Target, an acyltransferase from Bacteroides oleiciplenus: MIAEKKERAKPTRGFKRVWQLSLRCIINNVPLTMAQKTCLYRLIGVNMGEGVLMGKIIIDGIHPEDIFIGSGTTITQGTVLLTHFYDTSNLKEHAYYRGKIHIGKNCYIGMNTIFTKSVTIGDGVVIGAGSVVNKDIPPYQVWAGVPVRFICNRYKDESEIPTNANEFKAI

Starting nanobody binder, numbered sequentially along the chain: QVQLQESGGGLVQAGGSLRLSCAASGSISKRYSMGWYRQAPGKQRELVAVIQFKRPFYADSVKGRFTISRDNAKNTVYLQMDSLRPEDTAVYYCNAAWYYGEPGQYWGQGTQVTVSS

The two are predicted to dock like this:
């Protein structure tokens, strides 16, 4: 029994495609700071909260608007954010399906992490470098591996959970 | 050693409701995150809901239909499942994970939930 809706991925066209390709060319070929790269990814259409930092990452270029990154999250260099996926449970169709990536607030996504499925990542998640993320992850946990597995909870006490609002207000 | 015992599974018509319970052995429930995962035939086990301290988190597929709650005095976590759909059919597993000590988690034996159309 199939529990999920499937929508086929379709490439962008026209001026939107030219705009996206131009910005990706700049990101890929010009030495930019992390903050400058983040600004360009936002202009491409990636949805981001405040205080997000993105290194040079790979997005598949079809639906950057399907990427959602919560405030205060860091996405390190080499991370791959795919928004279209080959459905291996239905190989006879040989088609790519559109999916969304939701990454919560105050996450840390380690270098060269690959997102291979539509997933929701809770707030305060840490993903170890070189991981393959193919499933939803509850908040305030550390996960790593190929594919990712649970390592531990991050916090022993609710009072240990940082709040970005308080930190930003103090500045 | 923590042992988890699920109850409340069964057969229900689409649009119906079920309430799952998971009782944990011992007196250490406030030291755990607790939650529910499910596995349909031919699929990998997926998150349904987890509660950490007093903070629930839900998979998008169940948000607004399922409610997780926890009674620390009884070492029990509940999953209230409303507006059930045939795609909710799966074995539902209770999960508990340590906040302290060596990394690790515990699983129940699972309880079958079947939603007929």

All structures and binding outcomes here are computed predictions, and none has been measured.

## Mutant 1

Binder A97, in CDR3, packs against target F150. Does A97->F make the nanobody bind better?

Result: No, it is predicted to bind far worse, with no reliable pose. A phenyl ring may be too bulky where a methyl group fits.

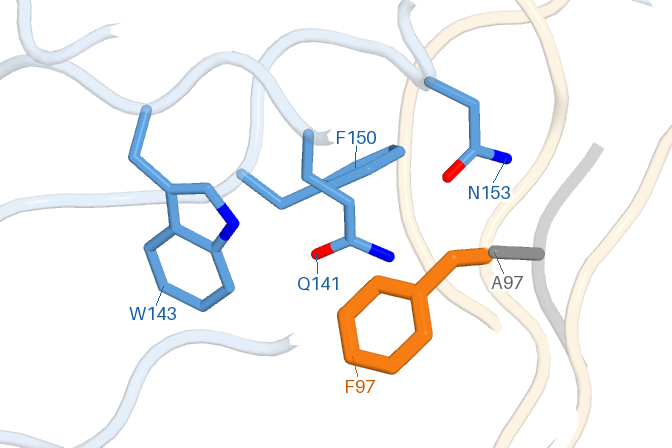
A97->F beside target F150 and N153, with the old side chain gray, the new one orange and target residues blue. Only one of the repeated predictions is pictured each time, with dashes for its possible hydrogen bonds; the description keeps to bonds found in a majority of the models.

## Mutant 2

Binder S33, in CDR1, hydrogen-bonds to target N153, while G104, in CDR3, only grazes target F150 and I151. How would you rate S33->G with G104->R?

Result: Most likely very harmful to predicted binding. The complex cannot be modelled confidently. Losing the serine hydroxyl could be responsible, as could crowding by arginine.

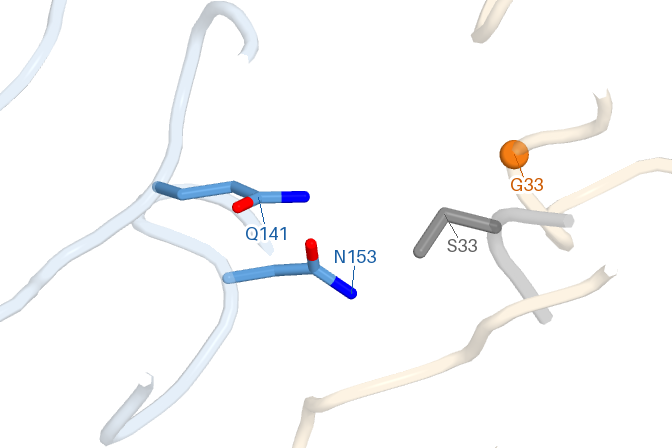
S33->G near target Q141 and N153.

## Mutant 3

Binder Q52, in CDR2, hydrogen-bonds to target N153 and the backbone of P139. Binder W98, in CDR3, bonds to target N153 through its own backbone. Are Q52->W and W98->Q expected to increase affinity?

Result: Yes, an increase is expected, and both mutations enter the running best. W52 packs against target Y140, Y155, D157, E158 and I161, while Q98 makes a backbone-to-backbone hydrogen bond with N153. Binder Y99 gains contact with target R154, though binder F53 loses target K156 and binder R55 loses its bond to target Y140. The broad tryptophan ring plausibly buries more surface, but neither mutation is tested alone.

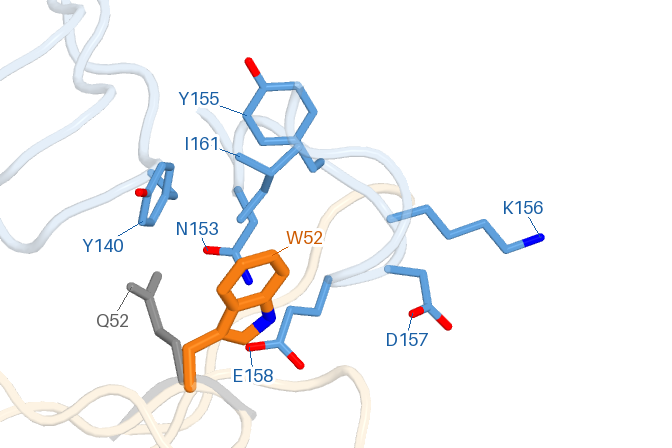
Q52->W among target Y140, Y155, D157, E158 and I161.

## Mutant 4

Binder F57, in CDR2, rests on target T120, G122, P138 and P139. Binder Y99, in CDR3, lies along target N153, R154, Y155 and K156. Would F57->A with Y99->F bind better or worse than the running best?

Result: Worse; predicted binding drops sharply and the pose is uncertain. Alanine removes a ring suited to packing on prolines, although the missing tyrosine hydroxyl may also matter.

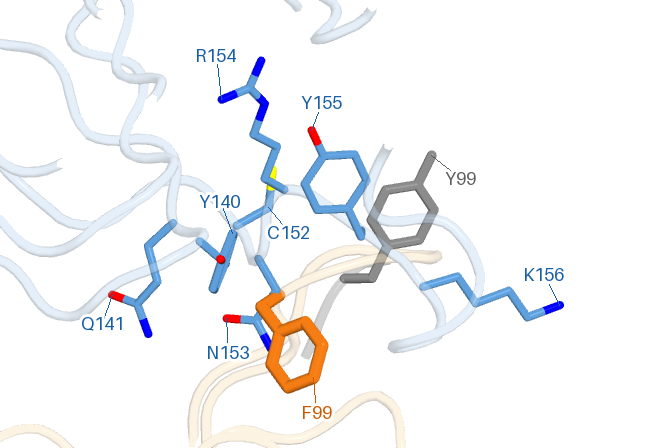
Y99->F, overlaid on the earlier pose, near target N153 through K156.

## Mutant 5

Binder V50, in CDR2, touches target P138, and binder Y99 covers target N153 through K156. Do V50->N and Y99->S improve binding?

Result: No, predicted binding is much weaker, and no dependable pose emerges. Either a polar amide against proline or the loss of the aromatic ring could explain it.

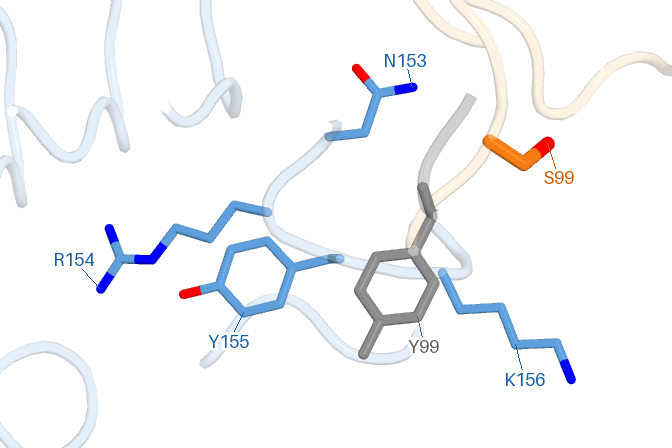
Y99->S beside target N153 through K156.

## Mutant 6

Binder Y99 spans target N153 through K156. How would you rate Y99->G alone?

Result: Very harmful, by prediction, leaving no credible pose. This single mutation suggests that tyrosine is an anchor, since glycine offers no side chain to pack and may also loosen CDR3.

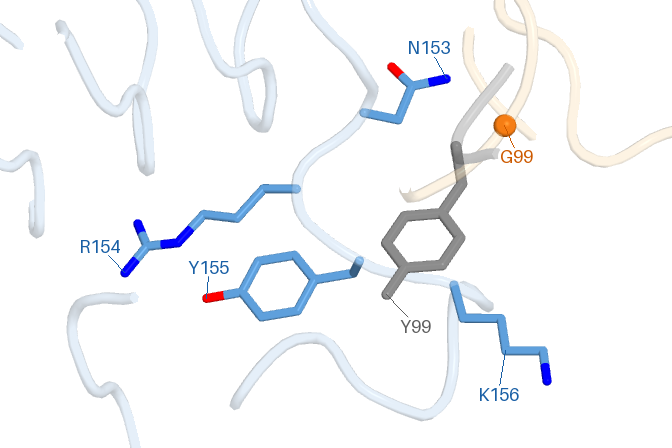
Y99->G beside target N153 through K156.

## Mutant 7

Binder R31, in CDR1, packs on target K156 and forms a salt bridge with D157. Binder Y99 lies along target N153 through K156. Should R31->N with Y99->D raise affinity?

Result: No; a large decrease is expected. N31 still touches target K156 and bonds through its backbone to N153, but D99 packs only on target C152. Binder S33 gains a hydrogen bond to target Q141, while binder Q98 loses its backbone pairing with target N153. The new contacts apparently cannot replace that pairing, the salt bridge and the ring.

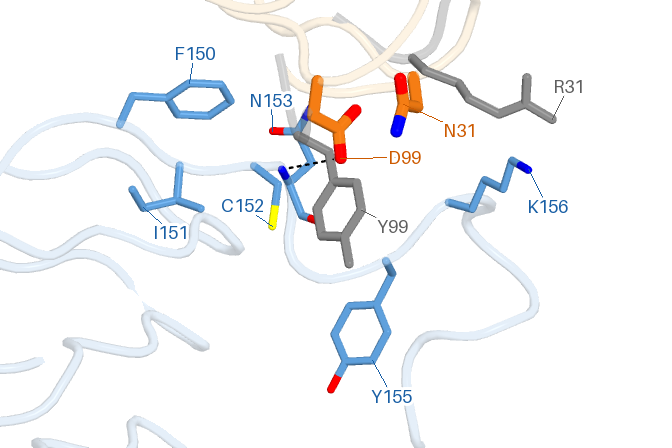
Y99->D and R31->N near target C152, N153 and K156, with the old binder overlaid on the new pose.

## Mutant 8

Binder E102, in CDR3, has no lasting contact with the target. Is E102->P better or worse than the running best?

Result: Far worse in predicted binding, with no trustworthy pose. Contacts do not explain this, though proline may distort the loop.

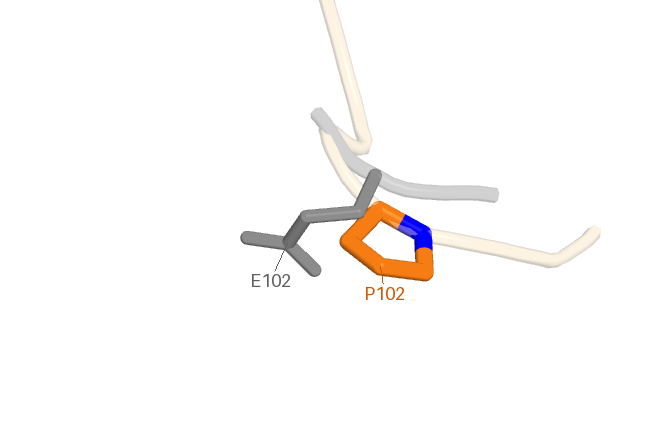
E102->P, with no target residue close enough to draw.

## Mutant 9

Binder F53, in CDR2, packs against target D157 and E158, and binder Q98 pairs its backbone with target N153. Do F53->P and Q98->K strengthen binding?

Result: No, computed binding falls steeply and the placement is unreliable. Proline could strain CDR2, or lysine could be unwelcome near the target's basic R154 and K156.

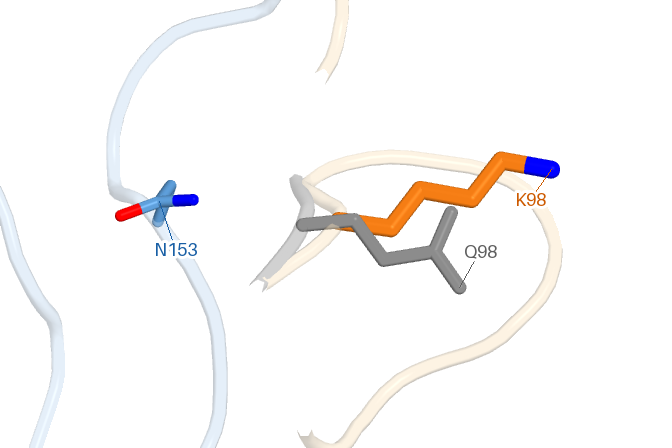
Q98->K near target N153.

## Mutant 10

Binder R31 touches target K156 and forms a salt bridge with D157, while binder S33 hydrogen-bonds to target N153. How would you rate R31->E with S33->E?

Result: Most likely very harmful to modelled binding, with no convincing pose. Glutamate at 31 may repel target D157, and at 33 it may be too long.

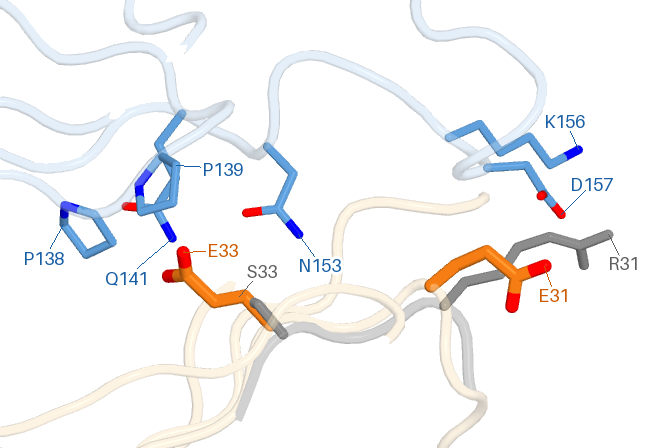
R31->E and S33->E, overlaid on the earlier pose, near target Q141, N153, K156 and D157.

## Mutant 11

Binder R31 pairs with target D157, and binder Y99 packs along target N153 through K156. Are R31->D and Y99->Q expected to increase affinity?

Result: No; a large decrease is expected, and the pose is unresolved. Reversing the charge and removing the ring are both plausible causes.

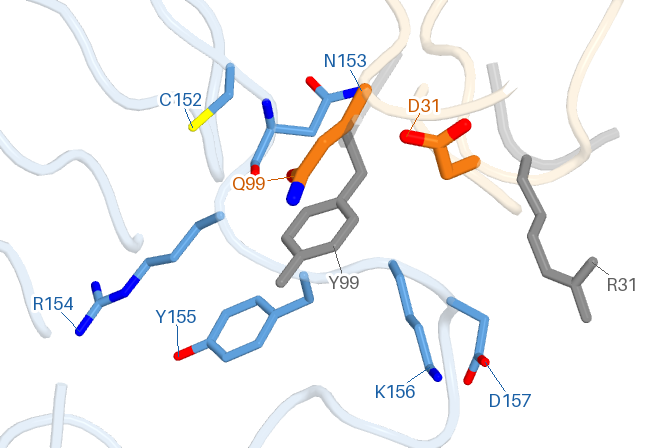
Y99->Q and R31->D beside target C152 through D157.

## Mutant 12

Binder R55, in CDR2, packs on target E158 and forms a salt bridge with it. Binder Y99 covers target N153 through K156. Would R55->Q with Y99->D bind better or worse than the running best?

Result: Worse; predicted binding drops heavily, without a settled pose. Glutamine cannot form the salt bridge, but losing the tyrosine might be enough by itself.

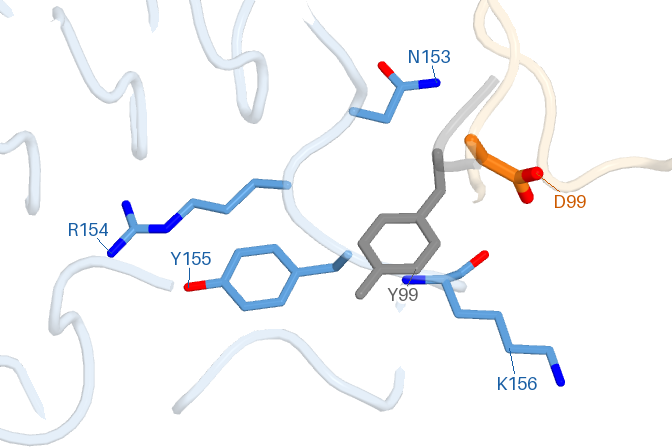
Y99->D beside target N153 through K156.

## Mutant 13

Binder F53 contacts target D157 and E158, and binder F57 sits on target T120, G122, P138 and P139. Do F53->R and F57->Y make binding tighter?

Result: No, it is predicted to be far weaker, with the placement in doubt. Arginine would seem to suit the acidic pair, but it may fit poorly, or the added hydroxyl at 57 may crowd the target.

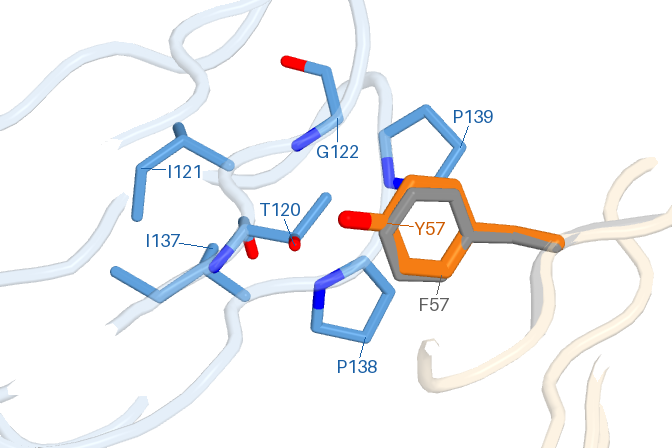
F57->Y, overlaid on the earlier pose, near target T120, G122, P138 and P139.

## Mutant 14

Binder F53 lies against target D157 and E158, and binder F57 against target T120, G122, P138 and P139. How would you rate F53->Y with F57->L?

Result: Very harmful, according to the prediction, with no reliable pose. Leucine stays hydrophobic but lacks a flat face for the prolines, which may matter, as may the extra bulk at 53.

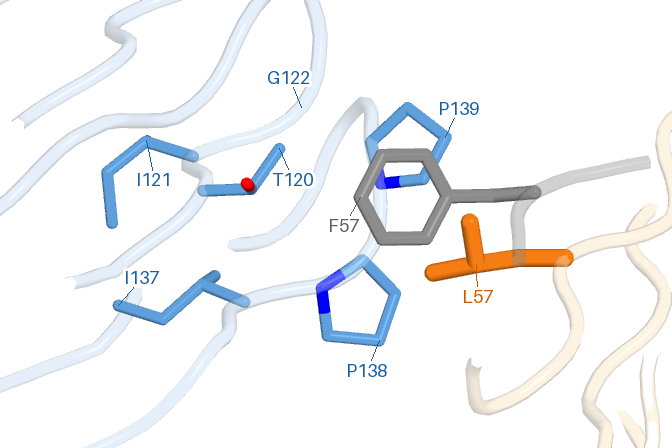
F57->L near target T120, G122, P138 and P139.

## Mutant 15

In the running best, binder A97 packs on target F150 and bonds through its backbone to N153. Should A97->N raise affinity?

Result: No; a large decrease is expected, and no firm pose is found. Both asparagine and phenylalanine are larger than alanine, which suggests that space here is tight.

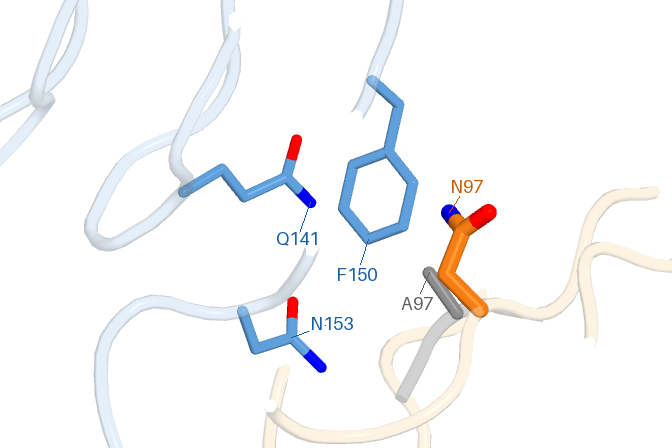
A97->N near target Q141, F150 and N153.

## Mutant 16

Binder F53 packs against target D157 and E158. Is F53->G better or worse than the running best?

Result: Better; predicted binding improves, and this mutant becomes the running best. The G53 backbone hydrogen-bonds to target E158. Binder K30, in CDR1, now packs on target D157 and E158 and pairs backbones with E158. Meanwhile binder R31 loses its packing on target K156 and its salt bridge to D157, and binder R55 stops packing on target E158. Removing the ring probably lets the binder's backbone approach this acidic patch, which proline, arginine and tyrosine might not allow.

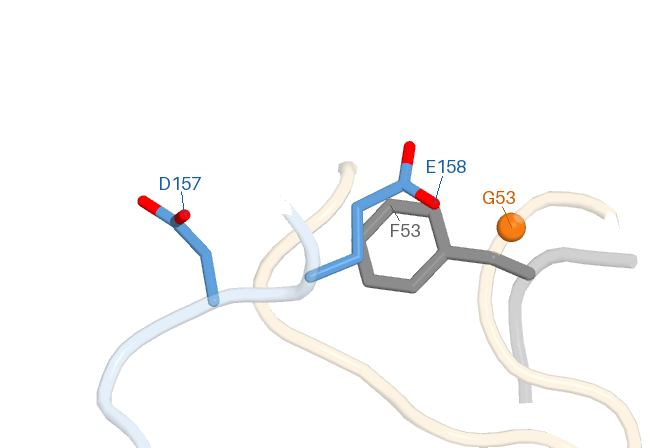
F53->G beside target D157 and E158.

## Mutant 17

Binder R31 now only brushes target N153, K156 and D157. Does R31->H improve binding?

Result: No, predicted binding is far worse, and the pose is uncertain. Such light contacts do not explain the drop, though arginine's positive charge may still help near the acidic patch.

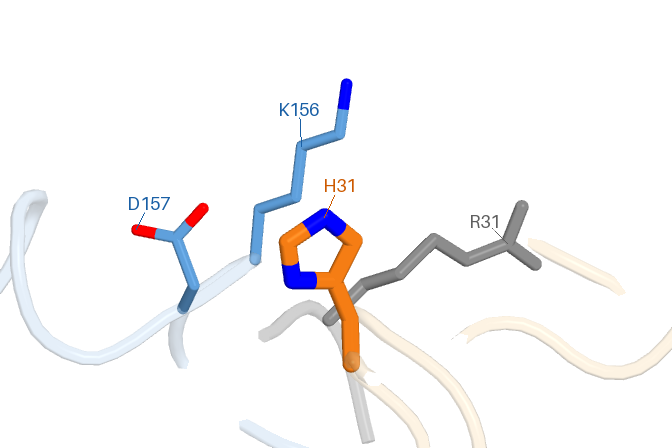
R31->H near target K156 and D157.

## Mutant 18

Binder Q98 pairs its backbone with target N153, and binder Y99 packs along target N153 through K156. How would you rate Q98->S with Y99->D?

Result: Most likely very harmful to predicted binding, with no dependable pose. Serine could in principle keep a backbone bond, so the lost tyrosine is the likelier cause, though the pair cannot be separated.

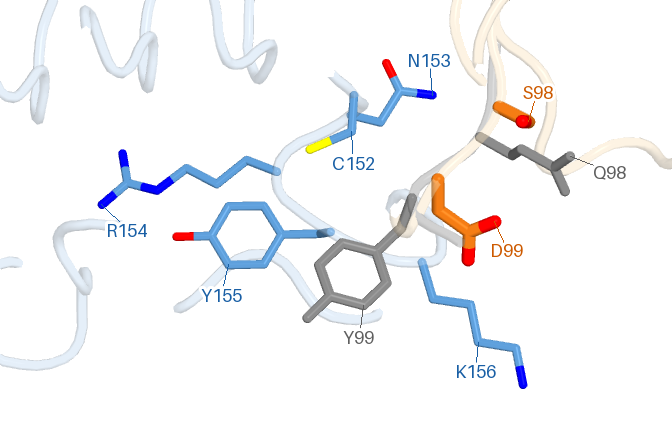
Y99->D and Q98->S beside target C152 through K156.

## What the target wants

The best design is mutant 16, carrying Q52->W, F53->G and W98->Q: QVQLQESGGGLVQAGGSLRLSCAASGSISKRYSMGWYRQAPGKQRELVAVIWGKRPFYADSVKGRFTISRDNAKNTVYLQMDSLRPEDTAVYYCNAAQYYGEPGQYWGQGTQVTVSS

It is predicted to bind far better than the starting nanobody, and its modelled interface is moderately confident.

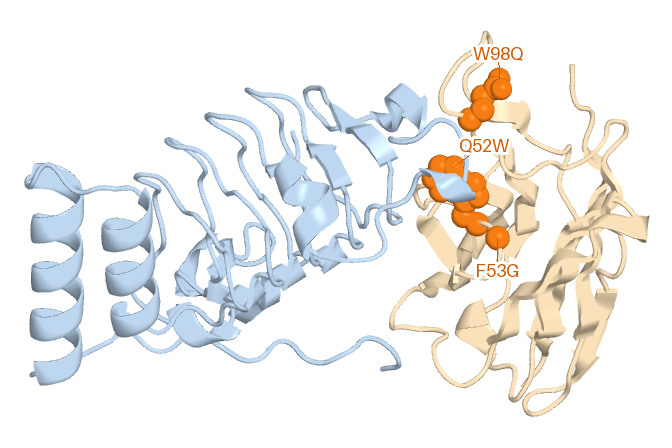
The whole final complex, with the target pale blue, the binder pale orange and the side chains that differ from the start as orange spheres.

The predictions favor aromatic rings at three binder positions: Y99 along target N153 through K156, F57 on target T120, G122, P138 and P139, and W52 across target Y140, Y155, D157, E158 and I161. Only Y99 is probed alone. Binder L47 and V50 add hydrophobic packing on target P138.

They also favor small residues where the chains come close. Target N153 hydrogen-bonds with binder S33 and the backbones of A97 and Q98, with alanine also fitting against target F150. Glycine at binder position 53 appears to let both its own backbone and that of K30 reach target E158.

The predictions argue against enlarging binder A97, putting proline at 102, or replacing R31 or Y99. Every mutant that alters F57 also fares far worse, though always alongside a second mutation.